Side-chain edits in a minibinder against a halobacterial output domain

The starting design was a 65-residue, three-helix minibinder that lay with its second and third helices against its target, a halobacterial output domain-containing protein. Nothing here was measured at the bench: every structure and every change in binding was predicted by a model.

The target sequence: MSNHEAAFEIESPTDATATRRILAHAYDTIREESRTVRDGTEDATELLNSFEALRDAVQSQSPGRLTITYRSFDEEFDSSESRD

The starting binder sequence: SPYRLTYEEVEAYVDKVELKGPNIPKKRQILQEAALLIRIFYEHNIISEKTLFDLLEKAKELLNQ

Predicted starting complex, target first:
Amino acid sequence: MSNHEAAFEIESPTDATATRRILAHAYDTIREESRTVRDGTEDATELLNSFEALRDAVQSQSPGRLTITYRSFDEEFDSSESRD
Amino acid sequence: SPYRLTYEEVEAYVDKVELKGPNIPKKRQILQEAALLIRIFYEHNIISEKTLFDLLEKAKELLNQ
């Protein structure tokens, strides 16, 4: 099981501006590279949509805490999973 | 490449990034969080290791403005 968590504490307009600029540039770069490295996957699209939403959630005029938690399970379902 | 960048290696890199100006501890905190987020895309094979470090370098530049 993989856990990924990021938490941006926005305590000033300077923090918000820097965070939003970083997220915007990262989103643009990752989106462009996803087109060339891993074409057309649903997982990449969902992750990028979530990233875009995080970028847009950062507001320059409001203190706050932006928390992102991603959890992926690498294991297969148990052989005793519920019956169909 | 047959090797993969670990979480600890990214964290160590970010801890050594040269930050300037006021509020360096806060800037490093922001960079650390950005690295955690960007690393997800590397771990899912959406971006290359080179792109991961290019993004961290850009984040540094934006924080040092």
């Amino acid at each position: 099981m993989s856990n990924h968590e990021a938490a941006f504490e926005i305590e000033s307009p300077t923090d918000a501006t820097a965070t939003r600029r970083i997220l915007a540039h990262a989103y643009d770069t990752i989106r462009e590279e996803s087109r060339t490295v891993r074409d057309g996957t649903e997982d990449a699209t969902e992750l990028l949509n979530s990233f875009e939403a995080l970028r847009d959630a950062v507001q320059s005029q409001s203190p706050g805490r932006l928390t992102i938690t991603y959890r992926s399970f690498d294991e297969e379902f148990d052989s005793s999973e519920s019956r169909d | 490449s047959p090797y993969r960048l670990t979480y600890e290696e990214v964290e160590a890199y970010v801890d050594k990034v040269e930050l300037k100006g006021p509020n360096i501890p806060k800037k490093r905190q922001i960079l650390q969080e950005a690295a955690l987020l960007i690393r997800i895309f590397y771990e899912h094979n959406i971006i290359s290791e080179k792109t991961l470090f290019d993004l961290l370098e850009k984040a540094k530049e934006l924080l040092n403005q």

Helix 2 ran between the target's strands and helices. Near its beginning, binder Lys26 formed a salt bridge with target Glu11, and further along, binder Leu37, Ile40 and Phe41 met a hydrophobic patch that included target Leu47, Phe51 and Ile68. A loop led into helix 3, where binder Leu55, Ala59 and Leu62 followed the target helix bearing Ile22, Ala26 and Ile30. This design was our first running best, and each variant was built on the running best of the moment.

The L37I/I46V variant was expected to bind about as well as the running best. In helix 2, Leu37 had rested against target Phe51, Leu54 and Ile68, and isoleucine exchanged Leu54 for Ala6 and Phe8. In the loop, valine met target Ser34 and Ala44 just as Ile46 had. These conservative swaps seemed to preserve the hydrophobic fit, and neither was kept.

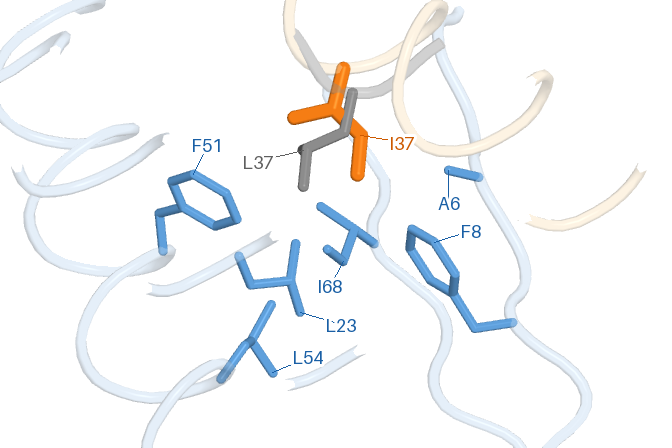
L37I is shown with the old side chain in gray, the new one in orange, and target residues including Phe8, Phe51, Leu54 and Ile68 in blue. Throughout, dashed lines are the polar contacts of just the one model drawn; the text follows the consensus of the predictions, so the two can differ.

Versus the running best, E43D/L62I was predicted to be the stronger binder. Shortening Glu43 in helix 2 cost a hydrogen bond to target His4 and left aspartate without a regular partner. In helix 3, Ile62 retained leucine's contacts with target Arg21 and Ile22 and added Ala18. Snugger packing there may have outweighed the lost bond, though the edits were not tried separately. Both were carried forward.

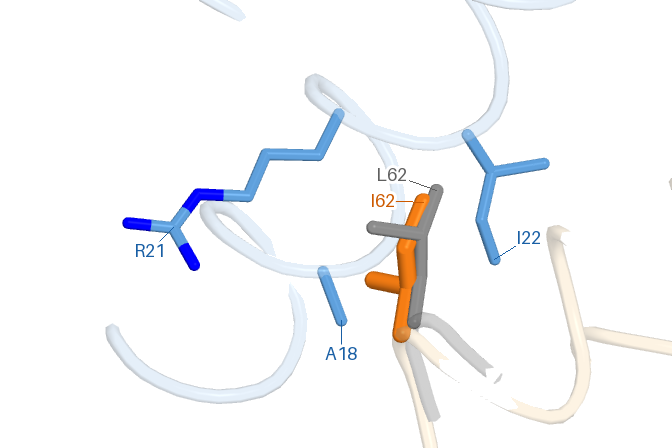
L62I is shown beside target Ala18, Arg21 and Ile22.

With I62E, the modelled interaction was severely undermined. Isoleucine had lain against target Ala18, Arg21 and Ile22, whereas the glutamate variant could not be placed reliably on the target. One might have hoped for a salt bridge to that arginine, but the site apparently needed the nonpolar surface that leucine and isoleucine both offered. Ile62 stayed.

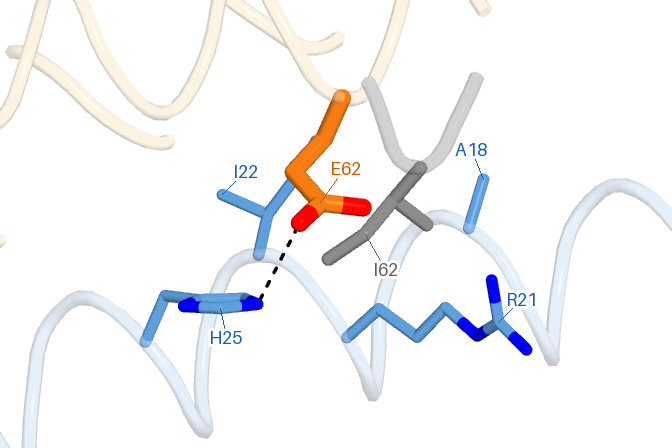
I62E is shown with target Ala18, Arg21, Ile22 and His25.

With H44Y/L55H in place, predicted binding was far worse. Binder His44, at the end of helix 2, had touched target Leu47, and Leu55 in helix 3 had covered target Ala26, Thr29 and Ile30. Afterwards, no trustworthy complex emerged. Burying a polar histidine in place of leucine could have been costly, as could fitting in a larger tyrosine, so the blame remained unassigned. The pair was dropped.

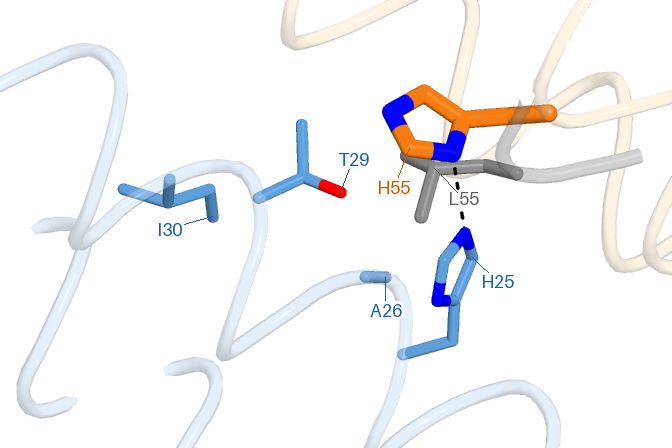
L55H is shown against target His25, Ala26, Thr29 and Ile30.

The R39Y variant was expected to bind more tightly than the running best. Neither arginine nor tyrosine at this helix 2 position held a lasting contact with the target. Elsewhere, binder Glu33 gained packing against target Leu66 and Ile68, and binder Leu36 against target His4, while binder Ser48 lost a hydrogen bond to the target's Glu33. The helix may have settled differently on the strands, but no direct contact explained the gain. Tyr39 joined the running best.

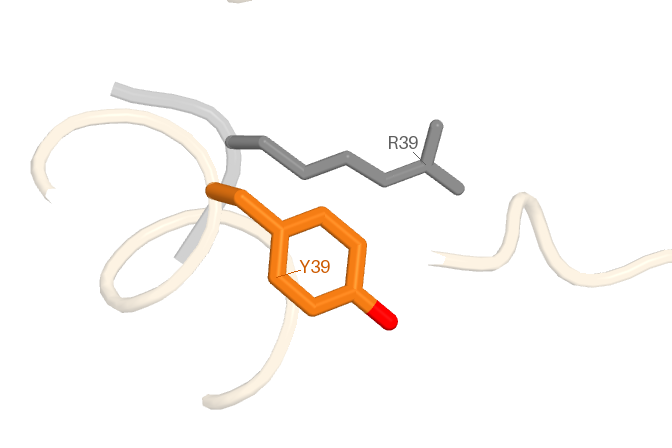
R39Y is shown with no target residue near enough to draw.

Compared with the running best, E33Y/I46F came out as the stronger predicted binder. In helix 2, binder Glu33 had lain on the strands and hydrogen-bonded to the backbone of target Ala7. Tyrosine gave up Ala7, kept target Ala6, Phe8, Leu66 and Ile68, and added Leu54 and Thr67. An aromatic ring plausibly suited this largely nonpolar surface better than a carboxylate.

In the loop, Phe46 reached beyond target Ser34 and Ala44 to Glu42, Asp43 and Leu47. Binder Leu36 and Tyr39 also picked up target Tyr70, and binder Ile40 picked up target Ile68. This comparison alone could not divide the credit, and both edits were kept.

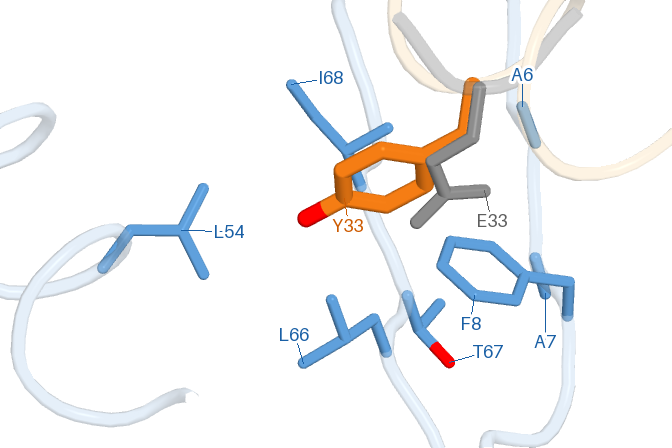
E33Y is shown among target residues including Ala6, Phe8, Leu54, Leu66 and Ile68.

After Q29N/Q32K, both in helix 2, the computed interaction was essentially undisturbed. Gln29 had leaned on target Phe8, while the shorter asparagine only grazed Ala7 and Phe8. Position 32 merely brushed target Ala6 with either side chain. Binder Lys26 gained a salt bridge to target Asp15, so small gains and losses may have cancelled. The running best was unchanged.

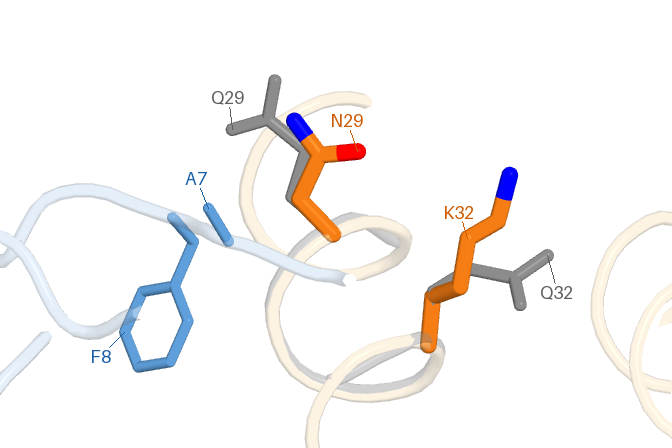
Q29N and Q32K are shown near target Ala7 and Phe8.

Carrying I30V/A59D, the binder was predicted to bind much more weakly. Binder Ile30 in helix 2 had contacted target Phe8, and Ala59 in helix 3 had sat against target Ile22; the variant had no dependable bound arrangement. Pressing a charged aspartate against a hydrophobic side chain seemed the likelier problem, although trimming isoleucine to valine could have contributed. Neither edit survived.

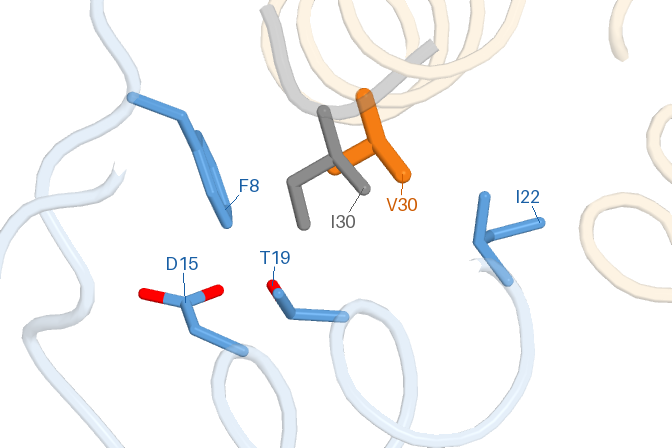
I30V is shown with target Phe8, Asp15, Thr19 and Ile22.

The N45L variant was expected to bind much as the running best did. This loop residue only skimmed target Val37, before and after, although binder Ile40 gained a contact with target Leu47. Extra hydrophobicity generally pays when it is buried, and leucine apparently found little to cover. Asn45 remained.

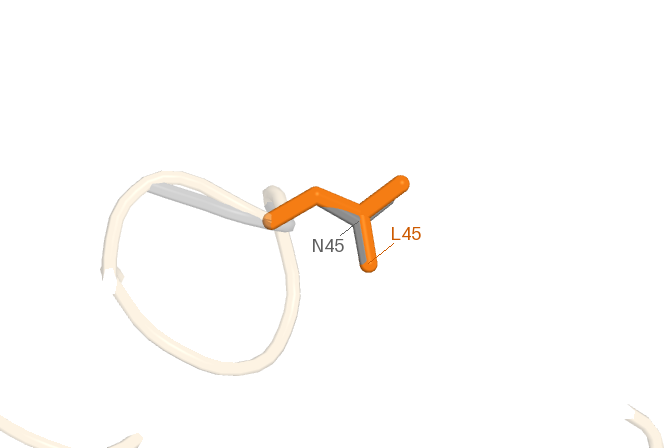
N45L is shown without target residues, none being close enough to include.

Versus the running best, Y7H was the weaker binder in the prediction. Tyr7, in helix 1, had rested on target His4, and histidine kept that contact and even added a hydrogen bond to it. However, binder Leu36, Tyr39 and Asp43 all lost their packing against target Tyr70. The tyrosine may have helped hold that part of the interface together, something the new bond could not replace. Tyr7 was retained.

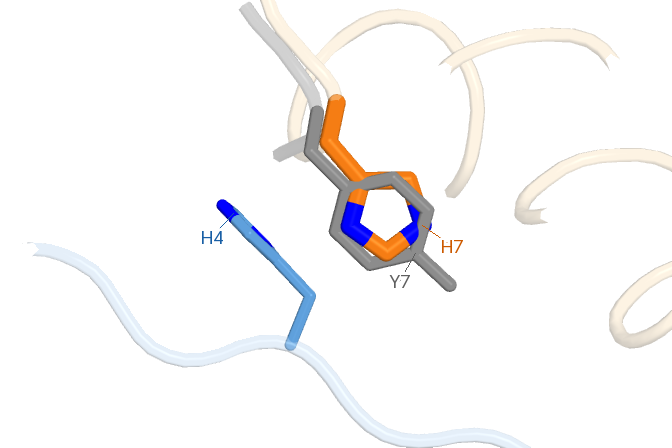
Y7H is shown next to target His4.

Due to L36S/K58S, the predicted interaction was greatly weakened. Leu36 in helix 2 had spanned target His4, Glu5, Ala6, Ile68 and Tyr70, and Lys58 in helix 3 had lain along target His25. With the serines, the binder found no convincing position. A small polar side chain probably could not cover the strands as leucine had, but the loss of lysine may also have mattered. Both edits were discarded.

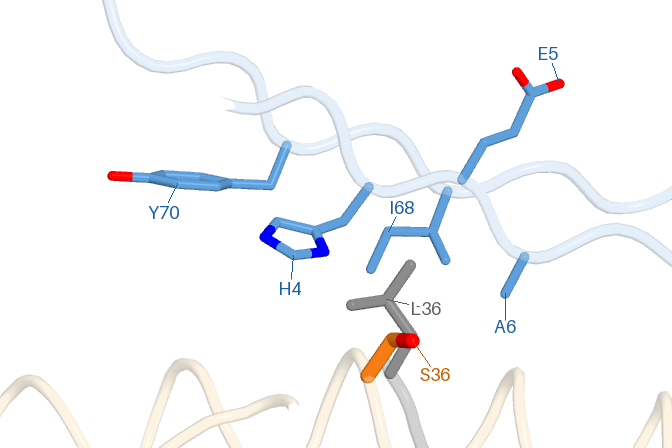
L36S is shown over target His4, Glu5, Ala6, Ile68 and Tyr70.

With Q65D in place, modelled binding was about the same. The binder's terminal glutamine had hydrogen-bonded to target Arg21, whereas aspartate made no persistent contact despite its complementary charge. A bond at a chain end, where flexibility and water work against it, may have been worth little. Gln65 stayed.

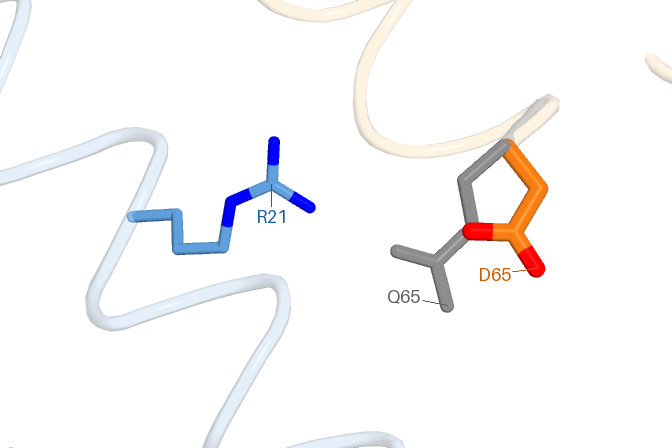
Q65D is shown with target Arg21.

The F46S variant was predicted to hold the target about as firmly as the running best. Phenylalanine had spread from the loop over target Ser34, Glu42, Asp43, Ala44 and Leu47, while serine made only glancing contact with target Glu33, Ser34, Val37 and Ala44. Binder Ile40 gained target Leu47, perhaps in compensation. The ring thus looked dispensable, suggesting that Tyr33 had supplied more of the earlier paired gain. The serine was not adopted.

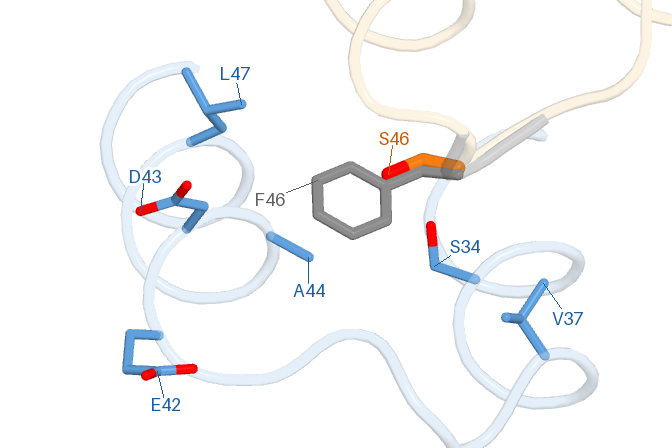
F46S is shown with target Ser34, Val37, Glu42, Asp43, Ala44 and Leu47.

Set against the running best, E8K was computed to be a roughly equal binder. Glu8 in helix 1 had scarcely reached target His4, and lysine had no consistent partner. Reversing a charge so far out at the rim seemed to matter little, and the edit was left behind.

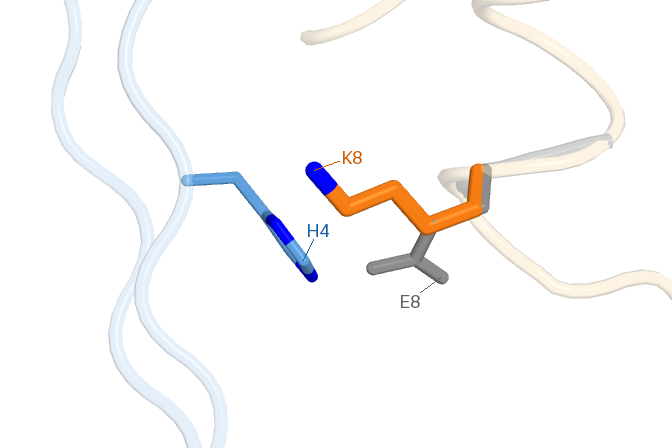
E8K is shown near target His4.

F41W left the predicted strength of the interaction largely unchanged. Tryptophan in helix 2 met the same target residues as phenylalanine, namely Ile30, Leu47, Leu48 and Phe51, while binder Phe46 lost touch with target Asp43. The pocket appeared to accept a larger aromatic ring without rewarding it, and Phe41 remained.

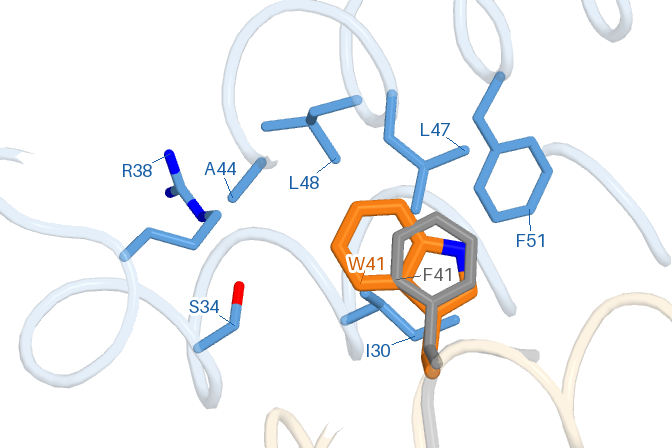
F41W is shown among target residues including Ile30, Leu47, Leu48 and Phe51.

With N45Y, the binder was expected to bind about equally well. Tyrosine, like asparagine and leucine before it, hardly engaged target Val37. Such different side chains faring alike suggested that this loop position contributed little, and the running best stood.

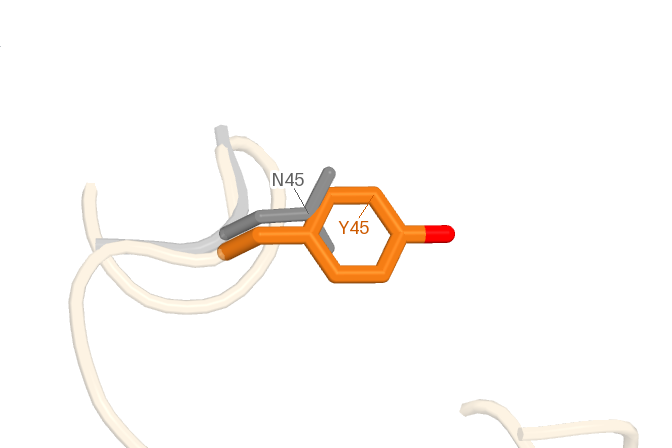
N45Y is shown with no target residue within drawing distance.

The K26R/F46I variant was expected to bind less tightly than the running best. In helix 2, arginine preserved lysine's hydrogen bond to the backbone of target Glu9 and its salt bridge to Glu11, and added a salt bridge to Asp15. In the loop, isoleucine kept only target Ser34 and Ala44, while binder Leu37 and Ile40 gained target Leu54 and Leu47, respectively. The lost ring was a tempting explanation, yet serine had been tolerated there. Arginine, the branched isoleucine or their combination might have been responsible; the contacts did not settle it. Neither edit was kept.

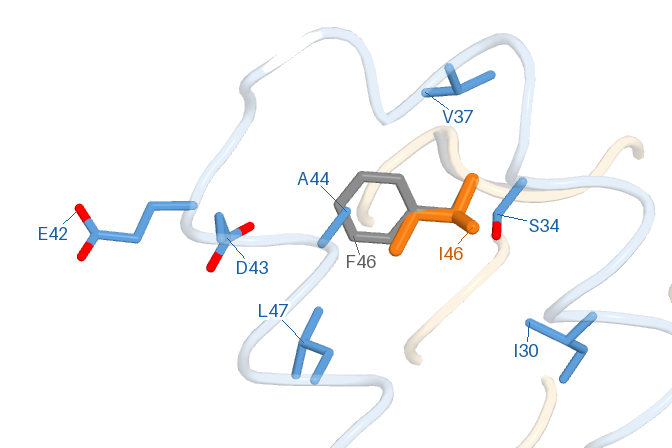
F46I is shown with target residues including Ser34, Glu42, Asp43, Ala44 and Leu47.

The best design overall therefore carried E33Y/R39Y/E43D/I46F/L62I, and its predicted binding was far better than that of the start.

Its sequence: SPYRLTYEEVEAYVDKVELKGPNIPKKRQILQYAALLIYIFYDHNFISEKTLFDLLEKAKEILNQ

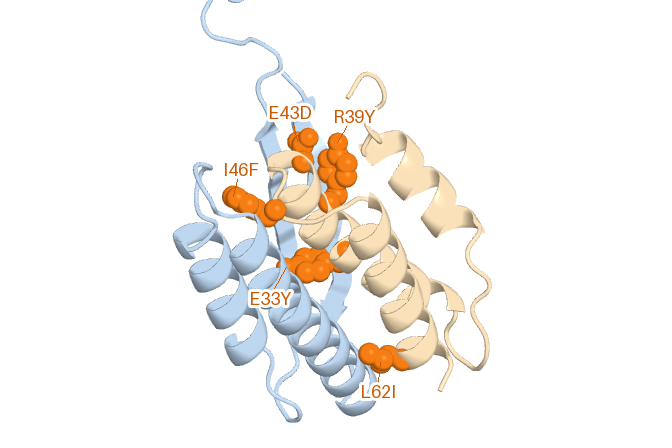
The whole final complex is shown with the target in pale blue, the binder in pale orange, and the side chains that differ from the start as orange spheres.

So what did this target want from a binder? The predictions favored a broad hydrophobic face on helix 2, with an aromatic residue at 33 and leucine at 36 over the target's strands, aliphatic side chains at 30, 37 and 40, and phenylalanine or tryptophan at 41. On helix 3 they favored nonpolar residues along the target helix, namely binder Leu55, the small Ala59 and Ile62, although much of the evidence on both helices came from paired edits. Binder tyrosines at 7 and 39 seemed to support the interface from its edge, and lysine remained the safer choice at 26.

Binder positions 8, 29, 32, 45 and 65 tolerated the substitutions tried, and 46 accepted even serine. The changes to avoid, by these predictions, were those that put charged or polar side chains into the hydrophobic face, most clearly at 62 and probably at 36, 55 and 59. An added hydrogen bond or salt bridge was, by itself, no assurance of better predicted binding.